User: How does a binder grip a helical surface where small residues and exposed backbone lie between greasy patches and charged side chains? The target is Mediator of RNA polymerase II transcription subunit 18 from Rachicladosporium, and the binder is a 94-residue minibinder.

Target: MHEVALFSQVAQARHDRLLQTLSGVVGAQPTAYTHQHVLVNKDKLVHDLHRAVSLQQDASTATGPWQARIASLPEPGSSEAIFSQVNELSSINNGDYENDKVVGHHYTDGHRFVNGNVIITIYRIFATNTLLPSTSEILLLSPPCNASQLGHLDPSGAYVIEAIVRIENGTDLKFADLARKELFAFCRDYLQGLITFQVPDRFAMDTRVKGA

Starting binder: MEELREIKRKLRKAEELLKQKTPESIEEFLEIHNRELRKFDRLERRYLEGAKGDPRKRAAVIRILRRYYRIFAKNSKKLRKLIKAGVKYERRSQ

The two are predicted to dock like this:
Amino acid sequence: MHEVALFSQVAQARHDRLLQTLSGVVGAQPTAYTHQHVLVNKDKLVHDLHRAVSLQQDASTATGPWQARIASLPEPGSSEAIFSQVNELSSINNGDYENDKVVGHHYTDGHRFVNGNVIITIYRIFATNTLLPSTSEILLLSPPCNASQLGHLDPSGAYVIEAIVRIENGTDLKFADLARKELFAFCRDYLQGLITFQVPDRFAMDTRVKGA
Amino acid sequence: MEELREIKRKLRKAEELLKQKTPESIEEFLEIHNRELRKFDRLERRYLEGAKGDPRKRAAVIRILRRYYRIFAKNSKKLRKLIKAGVKYERRSQ
């Protein structure tokens, strides 16, 4: 599958108002979410293993199964939006990552809006200064660290804004073009004056394992 | 159905706030609009669950709910037009 994406950000002080205004402009309530992420080097790419969690002041609990997202380096030659191949696994087996190295552990906490085929997420990344989990800890339903052990990855507290359209057959240029048009109509026209979207450097989104 | 009529009444009041075109009136609009959206989402789930297993009842429920969704959509379009036109929607920066 493929994704077409645009990015932005919002300062912490403006975040709550932005959510309220987006609800008003979209005409729908966002879905709140928190995901635990474990980054694993496998097959020359970084795999993002993630699950839904509930963070409490003194504990966290898993609320969904482990899933995997494997994104390739975004395609060159598109200056208008990020275009990347993504492989998603709706579940993983306990042994699938048993022998692979954990290289990252963080949490995303945020909100999701949907407008047609456009998915907008507004989130922050929280990380811990504690040791990385082992692959055996990934396979266990151990509680993740509690909220008091987390700190913002970005010390400013700014939120990332991501807008995507997903394409089942992204090699078909007709579907890719339709996805770009819908993304731009919503992000650059409909949300004009509210959010200014940008295209990040595609190498900043590189998932390839270094030294492989 | 009385709960849906209350939502419509409050959305009509919220629509009047958009005519004032001030950050304060837009903030009040958003408070009302988003509160009524949350109520509507709960009612939608309840009504659809009550129609579970009855396709004719479910279709009738969806038709009613769609009428009220259009009221939300109308107000959303009005707010979007104000923002696109450059109307200030945030109070003084803090």

Reply: It has to match shape while giving buried polar groups partners. Here, binder helix 2 lies along target Arg17 to Gln29, while helix 3 and the tail reach toward target Asp189 to Leu194. All structures and binding effects here are computed predictions, not measurements. Each round edits the template, the best binder so far.

User: Binder Leu30 rests on target Thr21. What does Leu30→Met do to predicted affinity?

Reply: It reduces it, so the template stays. Methionine still reaches Thr21, but binder Arg38 loses target Gln29. The more flexible chain may fit less snugly.

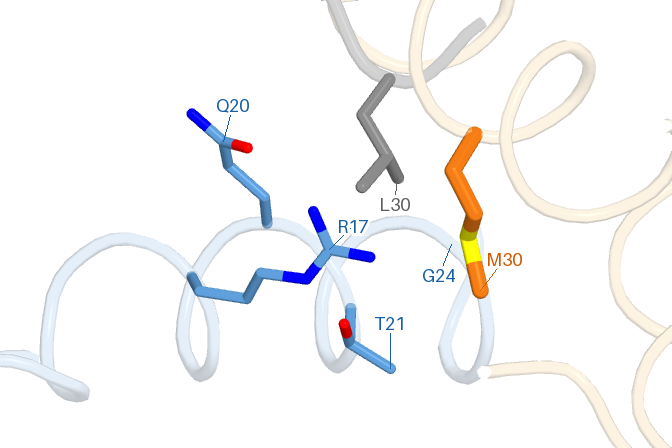
Leu30→Met near target Thr21 and Gly24, with the old side chain gray, the new orange and target residues blue. These views use one predicted model apiece and draw its polar contacts as dashes; a bond that most other predictions lack is treated as absent in the text.

User: Ile83 sits against target Gly193. Does Ile83→Thr raise, lower or preserve modelled binding?

Reply: It lowers it sharply and is dropped. No reliable bound arrangement emerges. Threonine is smaller and polar, probably a poor match for this greasy patch.

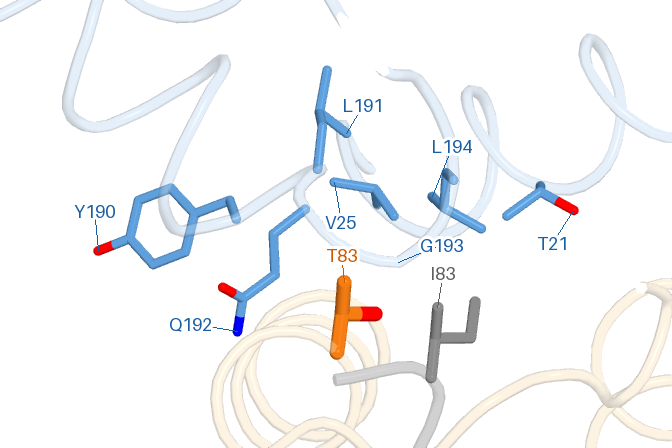
Ile83→Thr near target Val25, Gly193 and Leu194.

User: Leu30 touches target Thr21, and Arg80 lies across target Val25 and Tyr190. Any benefit from Leu30→Gly with Arg80→Pro?

Reply: None. The pair is a large predicted liability, with no dependable placement, and is discarded. Both edits remove packing surface and can disrupt helices, so either could be responsible.

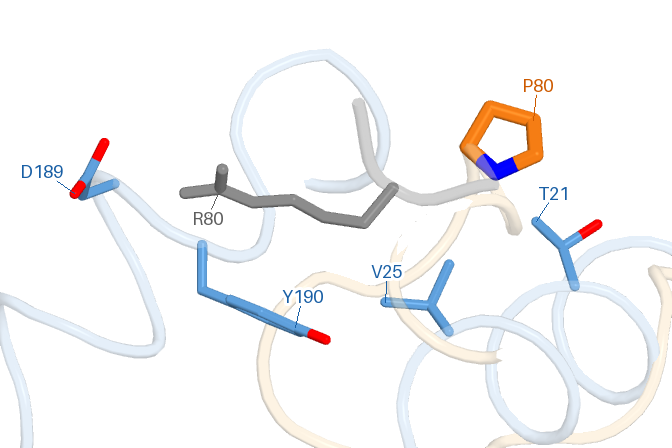
Arg80→Pro overlaid on the template's pose, near target Val25 and Tyr190.

User: Ser76 hydrogen-bonds to the backbone of target Gly24 and Gly27, and Glu90 pairs with target Arg14. True or false: Ser76→Tyr with Glu90→Asn boosts affinity.

Reply: False; predicted affinity plunges, and the template stands. The docking becomes uncertain. Tyrosine may not fit so near the backbone, and asparagine gives up a charge, but their effects are inseparable.

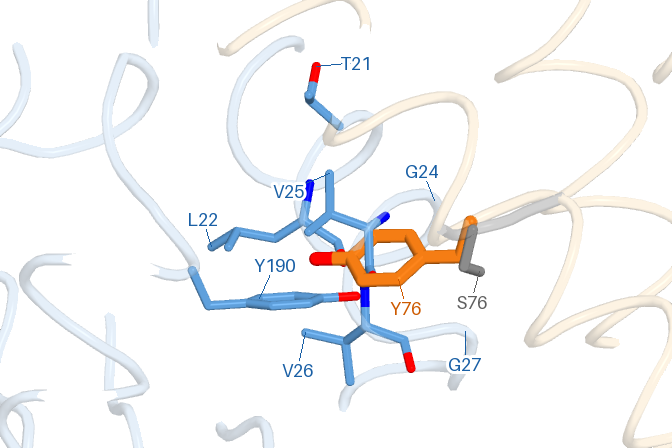
Ser76→Tyr overlaid on the template's pose, near target Gly24 and Gly27.

User: In the tail, Lys88 has no lasting partner, while Tyr89 covers target Thr21 and Leu194. What do Lys88→Tyr and Tyr89→Asp do?

Reply: They raise predicted affinity, giving a new template. Tyr88 takes over target Leu194, and Asp89 meets target Gly193. Binder Glu90 also touches Leu194 and bonds backbone to backbone with Gly193, while binder Arg80 hydrogen-bonds to target Asn115. Together, the edits may seat the tail better.

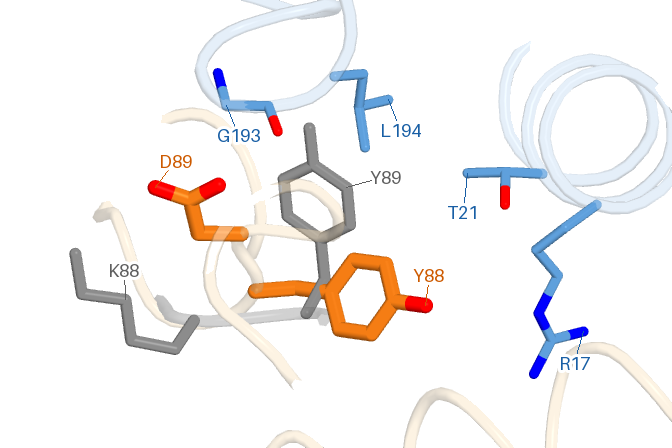
Lys88→Tyr and Tyr89→Asp near target Gly193 and Leu194, with the old binder overlaid on the new pose.

User: Neither Glu16 nor Ser93 holds the target steadily. Do Glu16→Arg and Ser93→Ala raise, lower or preserve binding?

Reply: They raise it in the prediction, and both join the template. Arg16 stays clear of the target, and Ala93 grazes target Arg14 and Arg17. Binder Asn34 gains a hydrogen bond to target Ser23, and binder Ile83 reaches target Leu191. The contacts don't reveal which edit helps.

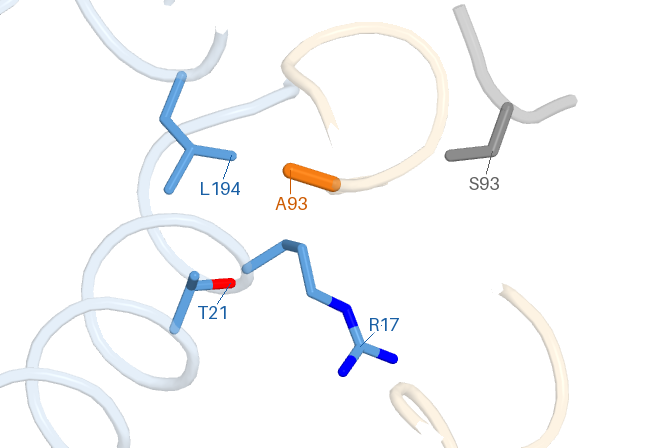
Ser93→Ala near target Arg17 and Leu194, with the old binder overlaid on the new pose.

User: Leu30 leans on target Thr21, and Gln94 brushes target Arg14. Any benefit from Leu30→Ile with Gln94→His?

Reply: None; expected binding falls steeply, so neither is kept. Ile30 touches target Gln20 and Thr21, His94 hydrogen-bonds to target Arg17, and binder Glu90 regains target Arg14. However, binder Ile83 leaves target Leu191. Isoleucine's branching might shift the helices, though histidine could also be the cause.

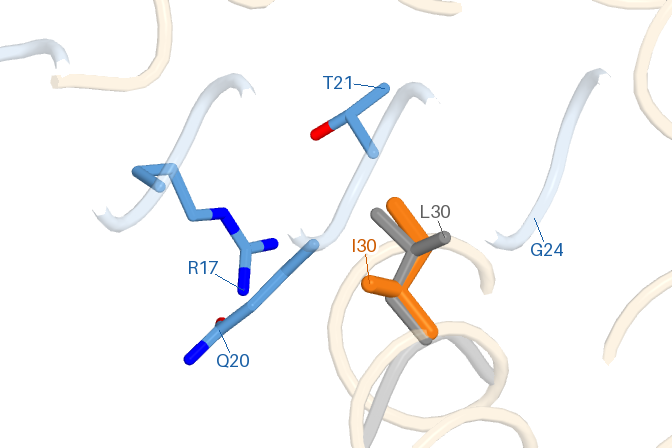
Leu30→Ile near target Gln20 and Thr21.

User: Leu30 contacts target Thr21, and Tyr88 contacts target Leu194. True or false: Leu30→Phe with Tyr88→Phe boosts affinity.

Reply: False; modelled affinity drops heavily, and the template is unchanged. The rings add contact with target Gly24 and Gly193, respectively, but binder Asp89 and Glu90 release Gly193, and binder Arg80 loses target Asn115. Extra bulk at 30 or the missing hydroxyl at 88 may unseat the tail.

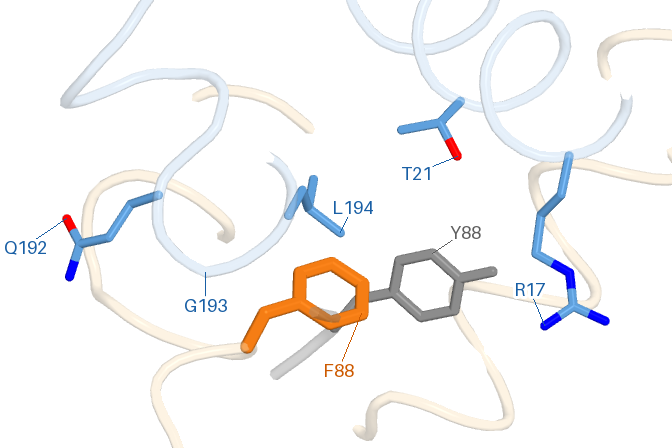
Tyr88→Phe near target Gly193 and Leu194.

User: Leu4, in helix 1, has no regular target contact. What does Leu4→Phe do?

Reply: It leaves predicted affinity about level and isn't adopted. Binder His33 gains target Gly27 and binder Ile83 loses target Leu191, but Phe4 itself is probably too remote to matter.

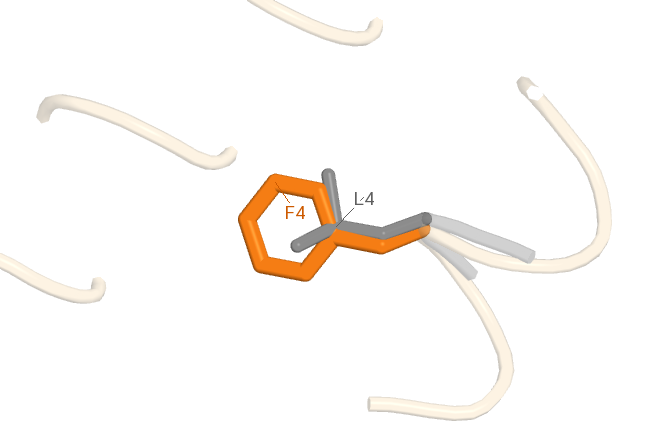
Leu4→Phe, with no target residue close enough to draw.

User: His33 bonds to target Ser23's backbone and touches target Gly24, while Tyr88 rests on target Leu194. Do His33→Phe and Tyr88→Lys raise, lower or preserve binding?

Reply: They roughly preserve computed binding, so the template stays. Phe33 covers target Gly24 and Gly27, while Lys88 only skims Leu194 and its surroundings. Links to target Ser23, Leu191 and Asp189 are lost. A ring lying flat on the glycines may compensate.

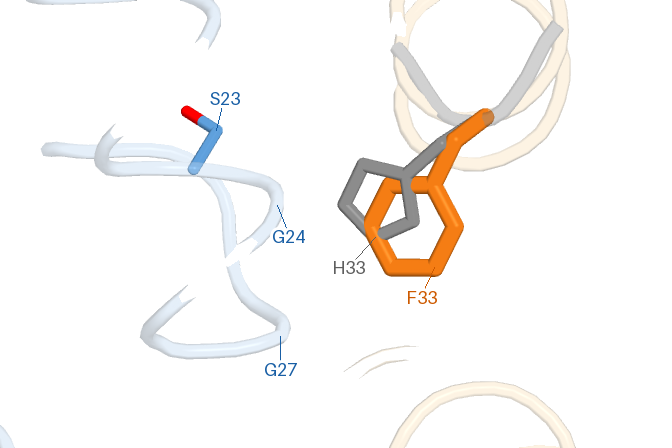
His33→Phe near target Ser23, Gly24 and Gly27.

User: Asp41 touches and hydrogen-bonds to target Gln29. Any benefit from Asp41→Tyr?

Reply: No predicted benefit or harm, and it isn't kept. Tyrosine still touches Gln29, now bonding to its backbone. Binder His33 and Tyr88 gain hydrogen bonds to target Ser23 and Arg17, respectively. This edge of the site seems accommodating.

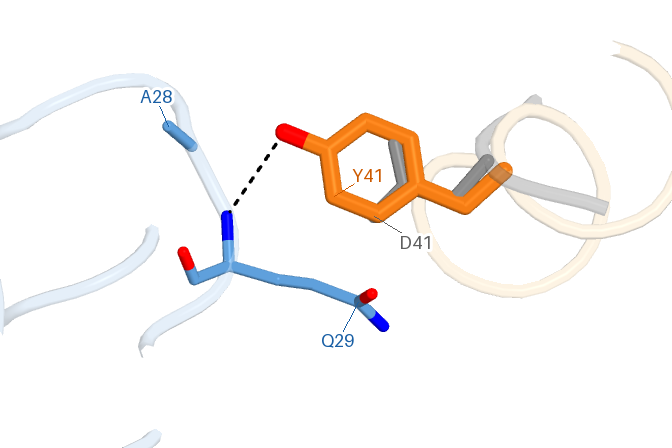
Asp41→Tyr near target Ala28 and Gln29.

User: Ile83 nestles against target Leu191, Gln192 and Leu194, and Ala93 grazes target Arg14 and Arg17. True or false: Ile83→Gln with Ala93→Val boosts affinity.

Reply: False; predicted affinity falls a long way, and both are dropped. Each new side chain makes only glancing contact, and binder Leu30 loses target Thr21. The threonine result suggests polarity at 83 is the trouble, though valine may contribute.

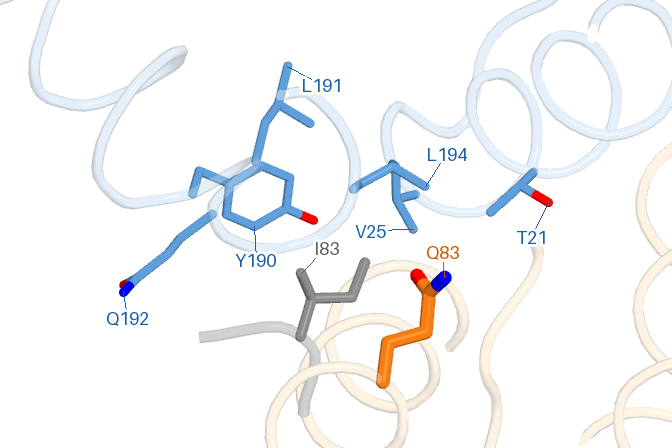
Ile83→Gln near target Val25, Leu191 and Leu194.

User: Given Ala93's light touch on target Arg14 and Arg17, what does Ala93→Leu do alone?

Reply: It raises predicted affinity and enters the template. Leucine settles against target Arg14, Arg17, Leu18 and Leu194, while binder Glu90 regains its salt bridge to Arg14. Leucine probably reaches a hollow, lined by leucines and arginine's nonpolar stems, that alanine and valine leave unfilled.

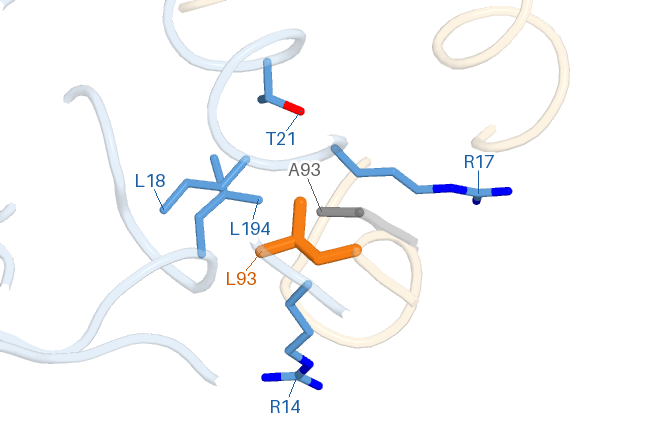
Ala93→Leu near target Arg14, Arg17, Leu18 and Leu194.

User: Asn34 hydrogen-bonds to target Ser23 and the backbone of target Gln20, while Arg80 covers target Val25 and Tyr190. Do Asn34→Tyr and Arg80→Ile raise, lower or preserve binding?

Reply: They greatly lower predicted binding and are discarded. No trustworthy complex results. Tyrosine may crowd the target helix, or isoleucine may lack arginine's reach.

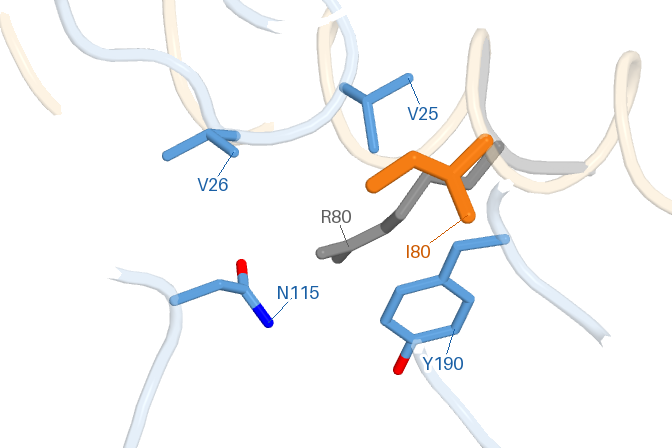
Arg80→Ile overlaid on the template's pose, near target Val25 and Tyr190.

User: Lys84 lies against target Asp189. Any benefit from Lys84→Gly?

Reply: None. It is a major predicted liability, so lysine stays. Glycine's backbone bonds to target Gln192 and binder Glu90 moves onto target Arg17 and Thr21, but binder His33 and Asn34 lose bonds to target Ser23. Glycine may loosen helix 3, besides removing a charge beside Asp189.

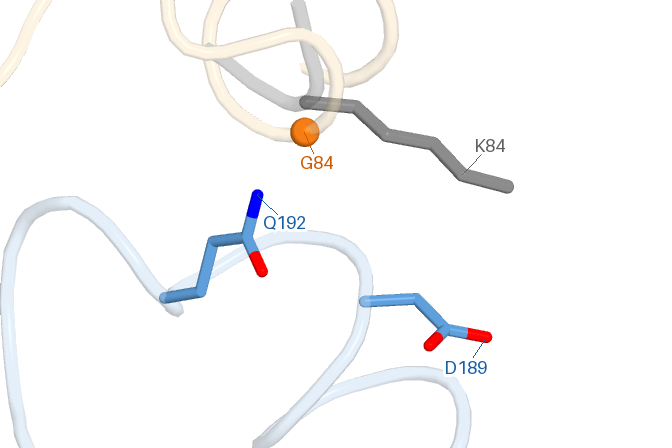
Lys84→Gly near target Asp189 and Gln192.

User: Asn34 bonds to target Gln20 and Ser23, and Arg38 leans on target Gln29. True or false: Asn34→Gln with Arg38→Gln boosts affinity.

Reply: False; expected affinity stays about level, and the template remains. Gln34 bonds to Gln20, as binder Glu31 now does, and Gln38 keeps the Gln29 contact. Retaining an amide at 34 plausibly preserves enough hydrogen bonding.

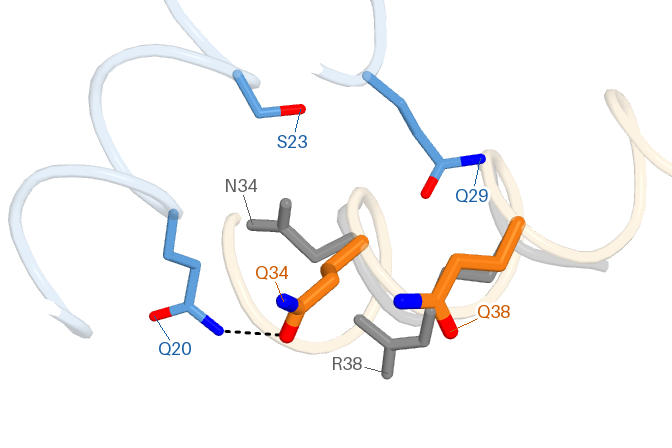
Asn34→Gln and Arg38→Gln near target Gln20, Ser23 and Gln29.

User: Asn34 again holds target Gln20 and Ser23, while Asp89 touches target Gly193. What do Asn34→Asp and Asp89→Ile do?

Reply: They cut predicted affinity severely and aren't kept. Ile89 still touches Gly193, but Asp34 bonds to target Gln29 instead, and binder His33 and Asp41 lose hydrogen bonds. Aspartate cannot donate to a backbone carbonyl, a likely cost, though isoleucine may share the blame.

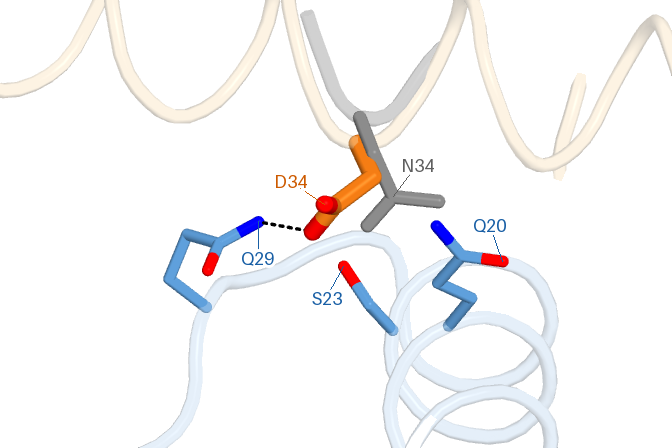
Asn34→Asp near target Gln20, Ser23 and Gln29.

User: Which design comes out best, and what does this target want?

Reply: The best carries Glu16→Arg, Lys88→Tyr, Tyr89→Asp and Ser93→Leu, the last by way of alanine. It is predicted to bind far better than the start, with a confidently modelled interface.

Best binder: MEELREIKRKLRKAERLLKQKTPESIEEFLEIHNRELRKFDRLERRYLEGAKGDPRKRAAVIRILRRYYRIFAKNSKKLRKLIKAGVYDERRLQ

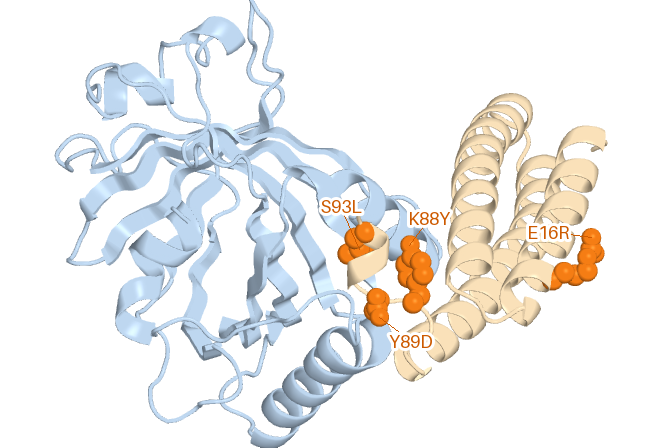
The final complex, target pale blue and binder pale orange, with side chains that differ from the start as orange spheres.

The predictions favor well-fitted nonpolar side chains: binder Leu30 on target Thr21, Ile83 on target Leu191 and Leu194, and Leu93 between target Arg14, Arg17, Leu18 and Leu194. They also favor binder Tyr88 and Asp89 together, with the tail against target Gly193 and Leu194, and Lys84 beside target Asp189.

With less certainty, since these edits came in pairs, they favor an amide at binder 34 for target Gln20, a small hydrogen-bond donor at 76 against the target's glycines, a long side chain at 80 over target Val25 and Tyr190, and an acid at 90 for target Arg14.

Binder positions 4, 33, 38 and 41 appear to tolerate the changes tried. The predictions argue against polar side chains at 83, replacing Leu30, and glycine or proline in the contacting helices.